The target is a DpnD/PcfM-like protein from Butyrivibrio: MATAKVNAKIELQFGDKAINEEQLISMAKNAYGKKDIKNLDIYVKPEESKAYYVVNNDITGNFDL

The starting binder is an antibody Fv: VH: QVQLVESGGGVVKPGGSLRVSCVVSGFTFSEKNMHWVRQAPGKGLEWVSSIYYDGSEKNYAESVKGRFTISRDNAKNSLYLQMNSLRAEDTAVYYCARLPPFFKLPEGGAPWGQGTLVTVSS VL: QAVVTQPPSVSGAPGQRVIISCTGSGSKVGGLPFVHWYQQLPGTAPKLLIYGDNKRPSGVPDRFSGSKSGTSASLAITGLQAEDEADYYCQSEDDNGIYVFGGGTKLTVL

Predicted starting complex, target first:
Amino acid sequence: MATAKVNAKIELQFGDKAINEEQLISMAKNAYGKKDIKNLDIYVKPEESKAYYVVNNDITGNFDL
Amino acid sequence: QVQLVESGGGVVKPGGSLRVSCVVSGFTFSEKNMHWVRQAPGKGLEWVSSIYYDGSEKNYAESVKGRFTISRDNAKNSLYLQMNSLRAEDTAVYYCARLPPFFKLPEGGAPWGQGTLVTVSS
Amino acid sequence: QAVVTQPPSVSGAPGQRVIISCTGSGSKVGGLPFVHWYQQLPGTAPKLLIYGDNKRPSGVPDRFSGSKSGTSASLAITGLQAEDEADYYCQSEDDNGIYVFGGGTKLTVL
């Protein structure tokens, strides 16, 4: 028996928008602009229409949703 | 053991220049953003400047823009603040610090040095 | 540019609970994207007490807690002790990524 693996999708729906995980990652990568990513954390703030990111546990930035 | 050791403080006349330094150990300095924060005697904390791990981006408080330059030497685990055109209001203890990036506490935590005193006096 | 405001002082008796507030002003909605809290004992460097609104670093007792709602954040200290007498600073950043400290709050233990 193979290990049970949840095939999950996450989609943020707020206002008239729907944004999934893949789109958030792509937006953060574009905002950051360099290719040395080892870790990426994204903190979504729908009430601000923004997301914030931390690259490699230290480099910060943000982007509009 | 993480250590941040500032040095280079002293007394300087208005209009003069001074460079303060911070030597870092106990974490991988070349991968970490660094900050300068100052505290005038009897006053609160004021963020002064930050620099990316690779030196590619530098930010300054409005009060020091055009006069102060932050820099780093990753081979020497050292952070610098060049202060030009000094004014009486620049009198403060200058701290080298790691500030947490938003909601994370990275390797080494958020240590502060003990500070170096810069006095701008006639 | 955002301004971060704290009361200049608060006081409490040993064993009591005190709350220190931190309010963002001059920003629109969501004026405090995150809040860190620092404790500064007399004659010493600041020490991180709370990060990311409500998280405690290792070694910080659970009688210190943080919360954030809208443009306001709070540091709560329960079971107040004489050694808690210190200055407390909140810290966040403005819309341009510039870091901002509050003016500081002196806690006196009566």
């Amino acid at each position: 028996m193979a290990t049970a693996k949840v095939n999950a999708k996450i989609e943020l729906q707020f206002g008239d928008k729907a944004i999934n995980e893949e789109q958030l990652i792509s937006m953060a990568k574009n905002a950051y602009g360099k290719k040395d990513i080892k870790n990426l954390d994204i903190y979504v703030k729908p009430e601000e229409s923004k997301a914030y990111y931390v690259v490699n546990n230290d480099i910060t930035g943000n982007f509009d949703l | 053991q993480v250590q941040l050791v500032e040095s280079g403080g002293g007394v300087v006349k208005p209009g003069g220049s001074l460079r303060v330094s911070c030597v870092v150990s106990g974490f991988t300095f070349s991968e970490k953003n660094m900050h300068w924060v100052r505290q005038a005697p009897g006053k609160g904390l004021e963020w002064v400047s930050s620099i990316y791990y690779d030196g590619s981006e530098k930010n300054y408080a409005e009060s020091v823009k055009g006069r102060f330059t932050i820099s780093r030497d990753n081979a020497k685990n050292s952070l610098y603040l060049q202060m030009n055109s000094l004014r009486a209001e620049d009198t403060a203890v200058y701290y080298c610090a790691r500030l947490p990036p938003f909601f994370k506490l990275p390797e080494g935590g958020a240590p502060w040095g003990q500070g170096t005193l810069v006095t701008v006096s006639s | 540019q955002a301004v971060v405001t704290q009361p200049p002082s608060v006081s409490g008796a040993p064993g009591q609970r005190v709350i220190i507030s931190c309010t963002g002003s001059g920003s629109k909605v969501g004026g405090l994207p995150f809040v860190h809290w620092y404790q500064q004992l007399p004659g010493t460097a600041p020490k991180l007490l709370i990060y990311g609104d409500n998280k405690r670093p290792s070694g910080v007792p659970d009688r210190f807690s943080g919360s954030k709602s809208g443009t306001s954040a709070s540091l709560a200290i329960t079971g107040l002790q004489a050694e808690d007498e210190a200055d407390y600073y909140c810290q966040s950043e403005d819309d341009n990524g510039i870091y901002v400290f509050g003016g500081g709050t002196k806690l006196t233990v009566l």

The site spans strands carrying target residues Asp41 to Lys45, Lys50 to Val54 and Asp58 to Asn62, plus the loop residues Lys34, Asp36 and Asn57. Antibody residues are marked HC or LC for heavy or light chain and numbered sequentially along each, while unmarked residues are the target's. Each round modifies the parent, meaning the best design so far. All structures and effects are computed predictions, not measurements, and real binding may differ.

Round 1 makes HC Phe103Trp in CDR-H3, and the predicted affinity far exceeds that of the starting design. The model could not place the original antibody reliably, but now the tryptophan lies against Asp41, Ile42, Tyr43, Tyr52, Tyr53 and Val54. Its broad ring plausibly anchors the loop on this largely aromatic, nonpolar patch. This design becomes the parent.

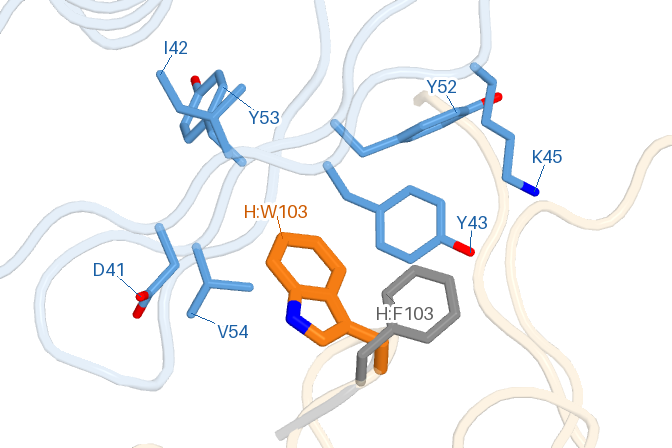
HC Phe103Trp with target Asp41 to Tyr43, Lys45 and Tyr52 to Val54, showing the old side chain in gray, the new in orange and the target in blue. The close-ups each come from a single predicted structure, whose polar contacts are dashed; a bond that most other predictions lack is treated as absent in the text.

Next door comes HC Phe102Thr, and predicted affinity is greatly diminished. The phenylalanine covered Tyr52, Val54, Thr60 and Gly61, a surface that threonine is probably too small to fill. The complex loses its well-defined arrangement, and the phenylalanine stays.

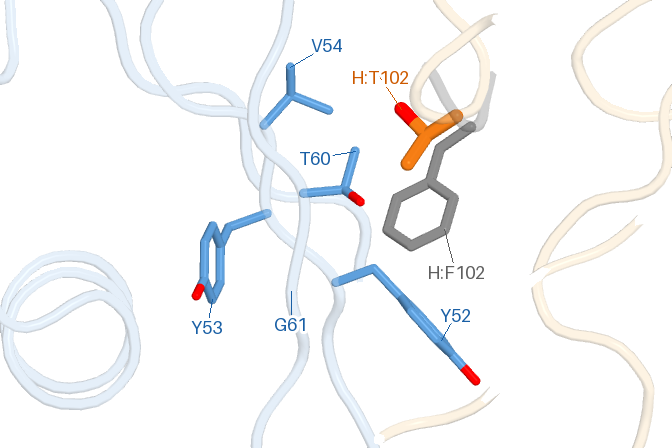
HC Phe102Thr with target Tyr52, Val54, Thr60 and Gly61.

Round 3 pairs HC Tyr52Gln in CDR-H2 with LC Gly97Asn in CDR-L3, which presumably makes the binder superior to the parent. The glutamine keeps the tyrosine's contact with Ile59 and adds a hydrogen bond to Lys34. Where glycine made no lasting contact, asparagine hydrogen-bonds to the backbone and side chain of Thr60. HC Asp54 also gains a salt bridge to Lys34, while HC Tyr53 lets go of Asn56. The credit cannot be divided, and both replacements go forward.

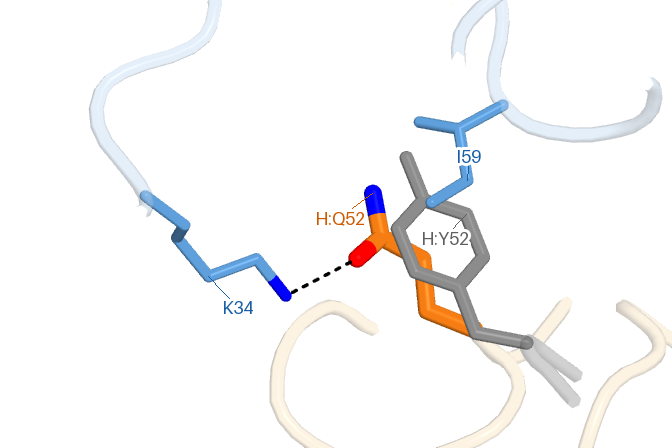
HC Tyr52Gln with target Lys34 and Ile59.

For HC Asp54Thr in CDR-H2, the calculations indicate that complex formation is strongly disfavored. Neutral threonine leaves the target, giving up the salt bridge, and HC Gln52 and HC Ser56 lose their hydrogen bonds to Lys34 too. That attraction seems to outweigh the aspartate's closeness to the like-charged Asp36. The parent stands.

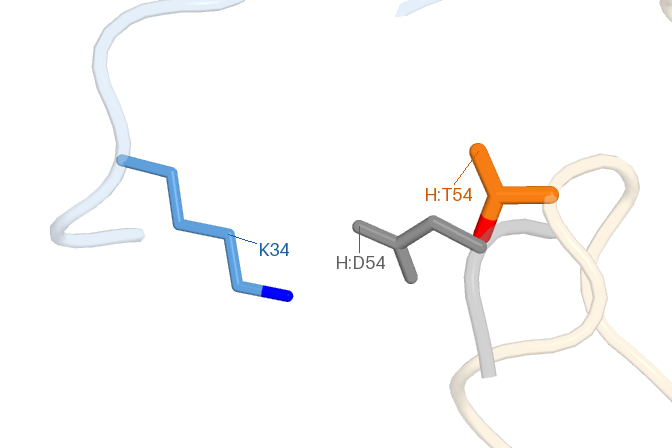
HC Asp54Thr with target Lys34.

With HC Arg98Asn in CDR-H3 and LC Phe34Leu in CDR-L1, predicted affinity trails the parent's by a wide margin. The arginine's salt bridge to Asp58 becomes a hydrogen bond, and leucine gives up the phenylalanine's packing against Tyr43, Lys45 and Tyr52. Either loss could be responsible, and neither replacement is kept.

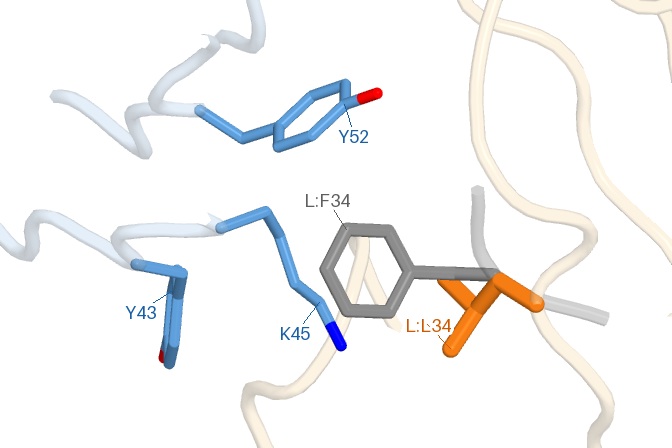
LC Phe34Leu with target Tyr43, Lys45 and Tyr52.

Round 6 combines HC Lys104Asn in CDR-H3 with LC Tyr99Gln in CDR-L3, and predicted affinity falls sharply. The lysine lay along Val54, formed a salt bridge with Asp41 and hydrogen-bonded to Asn57. The shorter, neutral asparagine manages only a hydrogen bond to Asp41. LC Tyr99 loses just a glancing contact with Thr60, making the lysine the likelier cause, though the pair cannot prove it. Both are dropped.

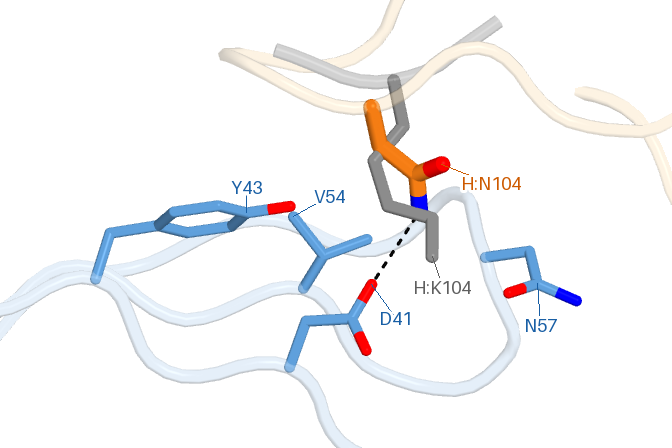
HC Lys104Asn with target Asp41, Tyr43, Val54 and Asn57.

HC Tyr53Asn, in CDR-H2, presumably leaves binding about on par with the parent's. The tyrosine hydrogen-bonded to Asp36 and rested on Ile59, whereas asparagine only grazes Ile59. Those contacts apparently contribute little, but with nothing gained, the tyrosine remains.

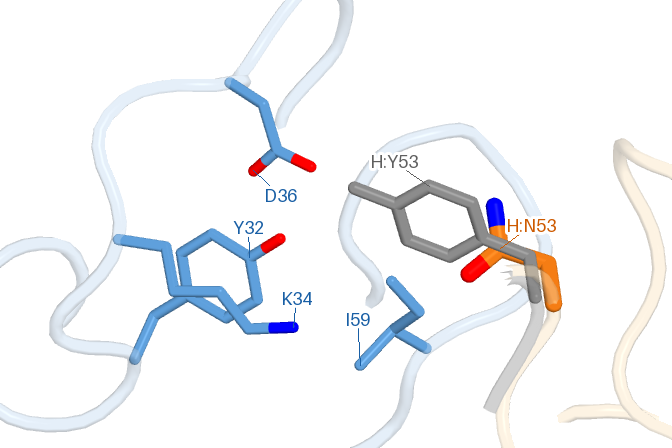
HC Tyr53Asn with target Tyr32, Lys34, Asp36 and Ile59.

Round 8 tries HC Trp103Pro with LC Asp95Gly in CDR-L3, and the calculations indicate that the pair disfavors the complex. Proline retains only Tyr43 from the tryptophan's wide footprint. Glycine keeps a backbone hydrogen bond to Asn62 but loses the aspartate's packing there and its salt bridge to Lys50. Either could account for the decline, and the parent is unchanged.

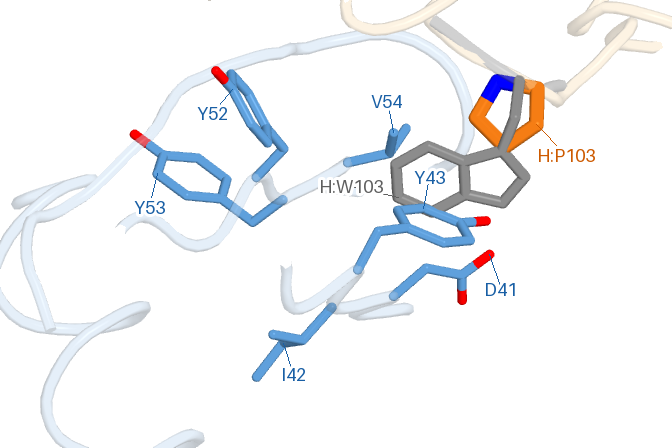
HC Trp103Pro with target Asp41 to Tyr43 and Tyr52 to Val54.

LC Phe34Leu now returns alone, and its predicted affinity falls far short of the parent's. Leucine again fails to settle against Tyr43, Lys45 and Tyr52, and HC Trp103 shifts off Asp41 and Ile42. This replacement is thus enough to cause a drop like that in round 5, suggesting that the spot needs a flat ring as well as hydrophobicity. The phenylalanine stays.

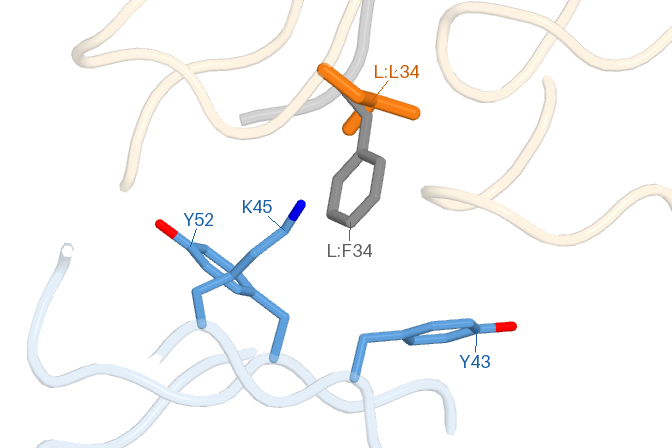
LC Phe34Leu with target Tyr43, Lys45 and Tyr52.

After HC Pro101Asn in CDR-H3 and LC Gly30Tyr in CDR-L1, predicted affinity is much reduced. Yet asparagine keeps the proline's contact with Asp58, reaches Val54 and Thr60, and hydrogen-bonds to the backbone of Asn57. Tyrosine packs against Glu47 and Glu48, where glycine only brushed the latter. These contacts do not explain the result, though replacing proline or glycine can disturb a loop's shape. The pair is discarded.

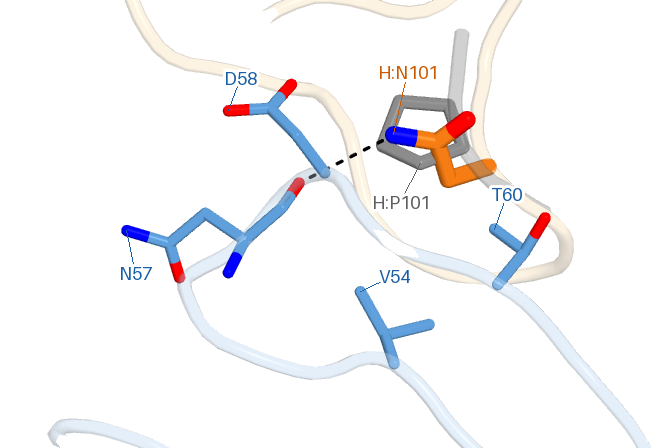
HC Pro101Asn with target Val54, Asn57, Asp58 and Thr60.

Round 11 makes HC Lys104Phe, which presumably leaves the binder far inferior to the parent. The ring still touches Asp41, Val54 and Asn57, but cannot form the lysine's salt bridge or hydrogen bond. Together with round 6, this suggests that the position needs a positive charge on a long side chain. The lysine is retained.

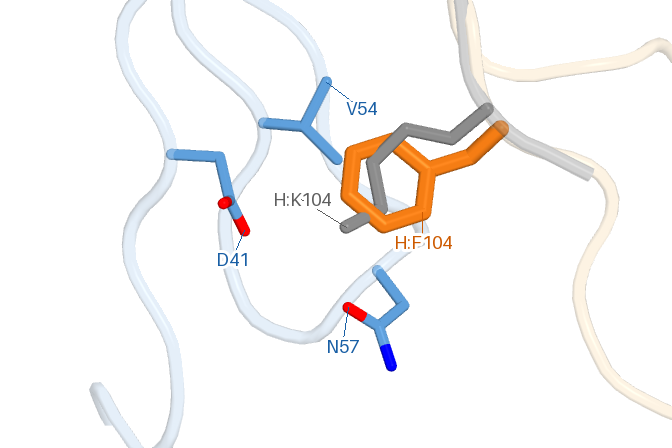
HC Lys104Phe with target Asp41, Val54 and Asn57.

For LC Pro33Lys in CDR-L1, the calculations point to less favorable complex formation. Lysine preserves the contact with Tyr52 and gains a salt bridge to Glu48, but the backbone hydrogen bond to Lys45 disappears. Proline may hold the loop in a shape worth more than the new charge pair, and it stays.

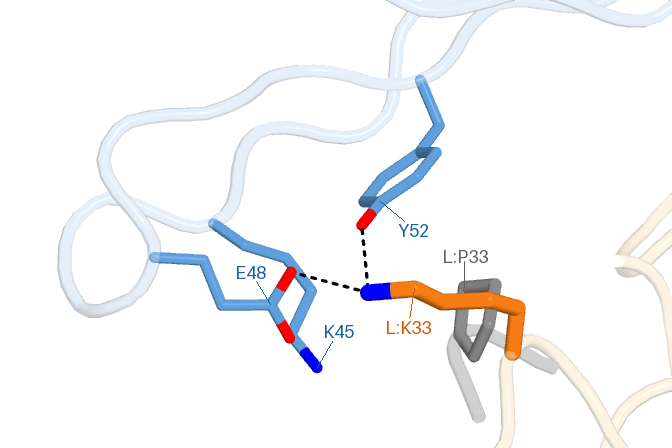
LC Pro33Lys with target Lys45, Glu48 and Tyr52.

Round 13 applies HC Trp103Phe, and predicted affinity lands far below the parent's. Like proline before it, phenylalanine reaches only Tyr43, and LC Phe34 now loses touch with that residue. An aromatic ring alone is apparently not enough, so the larger tryptophan is kept. The contacts do not explain why the proline-containing pair fared less badly.

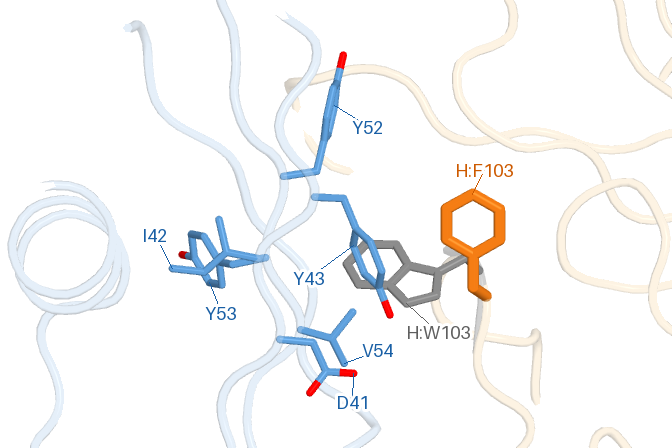
HC Trp103Phe with target Asp41 to Tyr43 and Tyr52 to Val54.

With HC Asn33Thr in CDR-H1, predicted affinity improves. Both residues hydrogen-bond to Asp58 through their own backbone, but where the asparagine side chain bonded to the target's backbone, threonine engages the Asp58 side chain. A short hydroxyl may suit that carboxylate well. HC Pro106 also picks up Asn57, although HC Gln52 loses its bond to Lys34. This design becomes the parent.

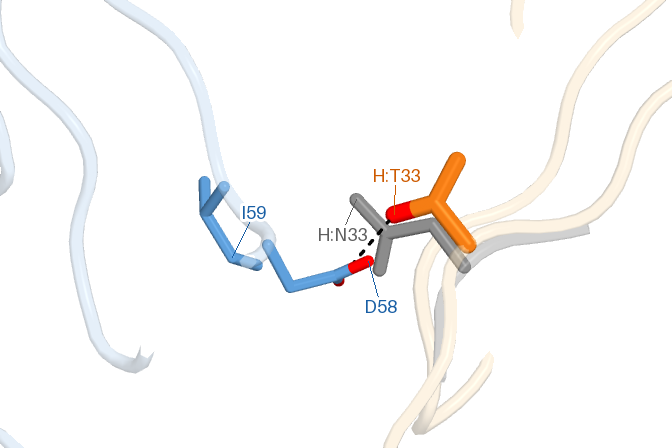
HC Asn33Thr with target Asp58 and Ile59.

LC Glu93Asp, in CDR-L3, presumably makes the binder weaker than the parent. The charge is the same, but aspartate is a carbon shorter and seems unable to reach Thr60, to which glutamate hydrogen-bonded. LC Asn97 also loses its bond to the Thr60 backbone. The glutamate stays.

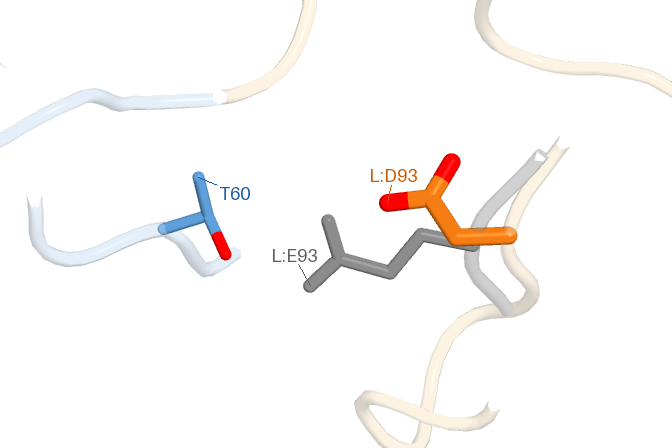
LC Glu93Asp with target Thr60.

The best design overall comes from round 14 and carries HC Asn33Thr, HC Tyr52Gln, HC Phe103Trp and LC Gly97Asn. It has a confidently modelled interface and is predicted to bind far better than the start.

Its sequence is: VH: QVQLVESGGGVVKPGGSLRVSCVVSGFTFSEKTMHWVRQAPGKGLEWVSSIQYDGSEKNYAESVKGRFTISRDNAKNSLYLQMNSLRAEDTAVYYCARLPPFWKLPEGGAPWGQGTLVTVSS VL: QAVVTQPPSVSGAPGQRVIISCTGSGSKVGGLPFVHWYQQLPGTAPKLLIYGDNKRPSGVPDRFSGSKSGTSASLAITGLQAEDEADYYCQSEDDNNIYVFGGGTKLTVL

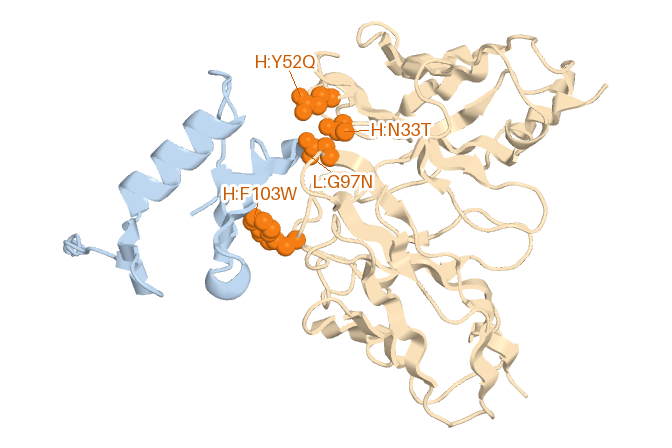
The final complex, with the target in pale blue, the antibody in pale orange and side chains that differ from the start as orange spheres.

For this target, the predictions favor an aromatic core: tryptophan at HC 103 and phenylalanines at HC 102 and LC 34, together covering Tyr43, Tyr52 and Val54. Around it they favor matched charges, with HC Lys104 facing Asp41 and HC Asp54 facing Lys34. They also favor polar side chains of the right reach, with HC Thr33 at Asp58 and LC Glu93 at Thr60. HC Gln52 and LC Asn97 help as a pair, while HC 53 tolerates a smaller residue. The changes to avoid are shrinking the core rings, neutralizing those charges, shortening LC Glu93 and trading LC Pro33 for lysine, even though that adds a salt bridge.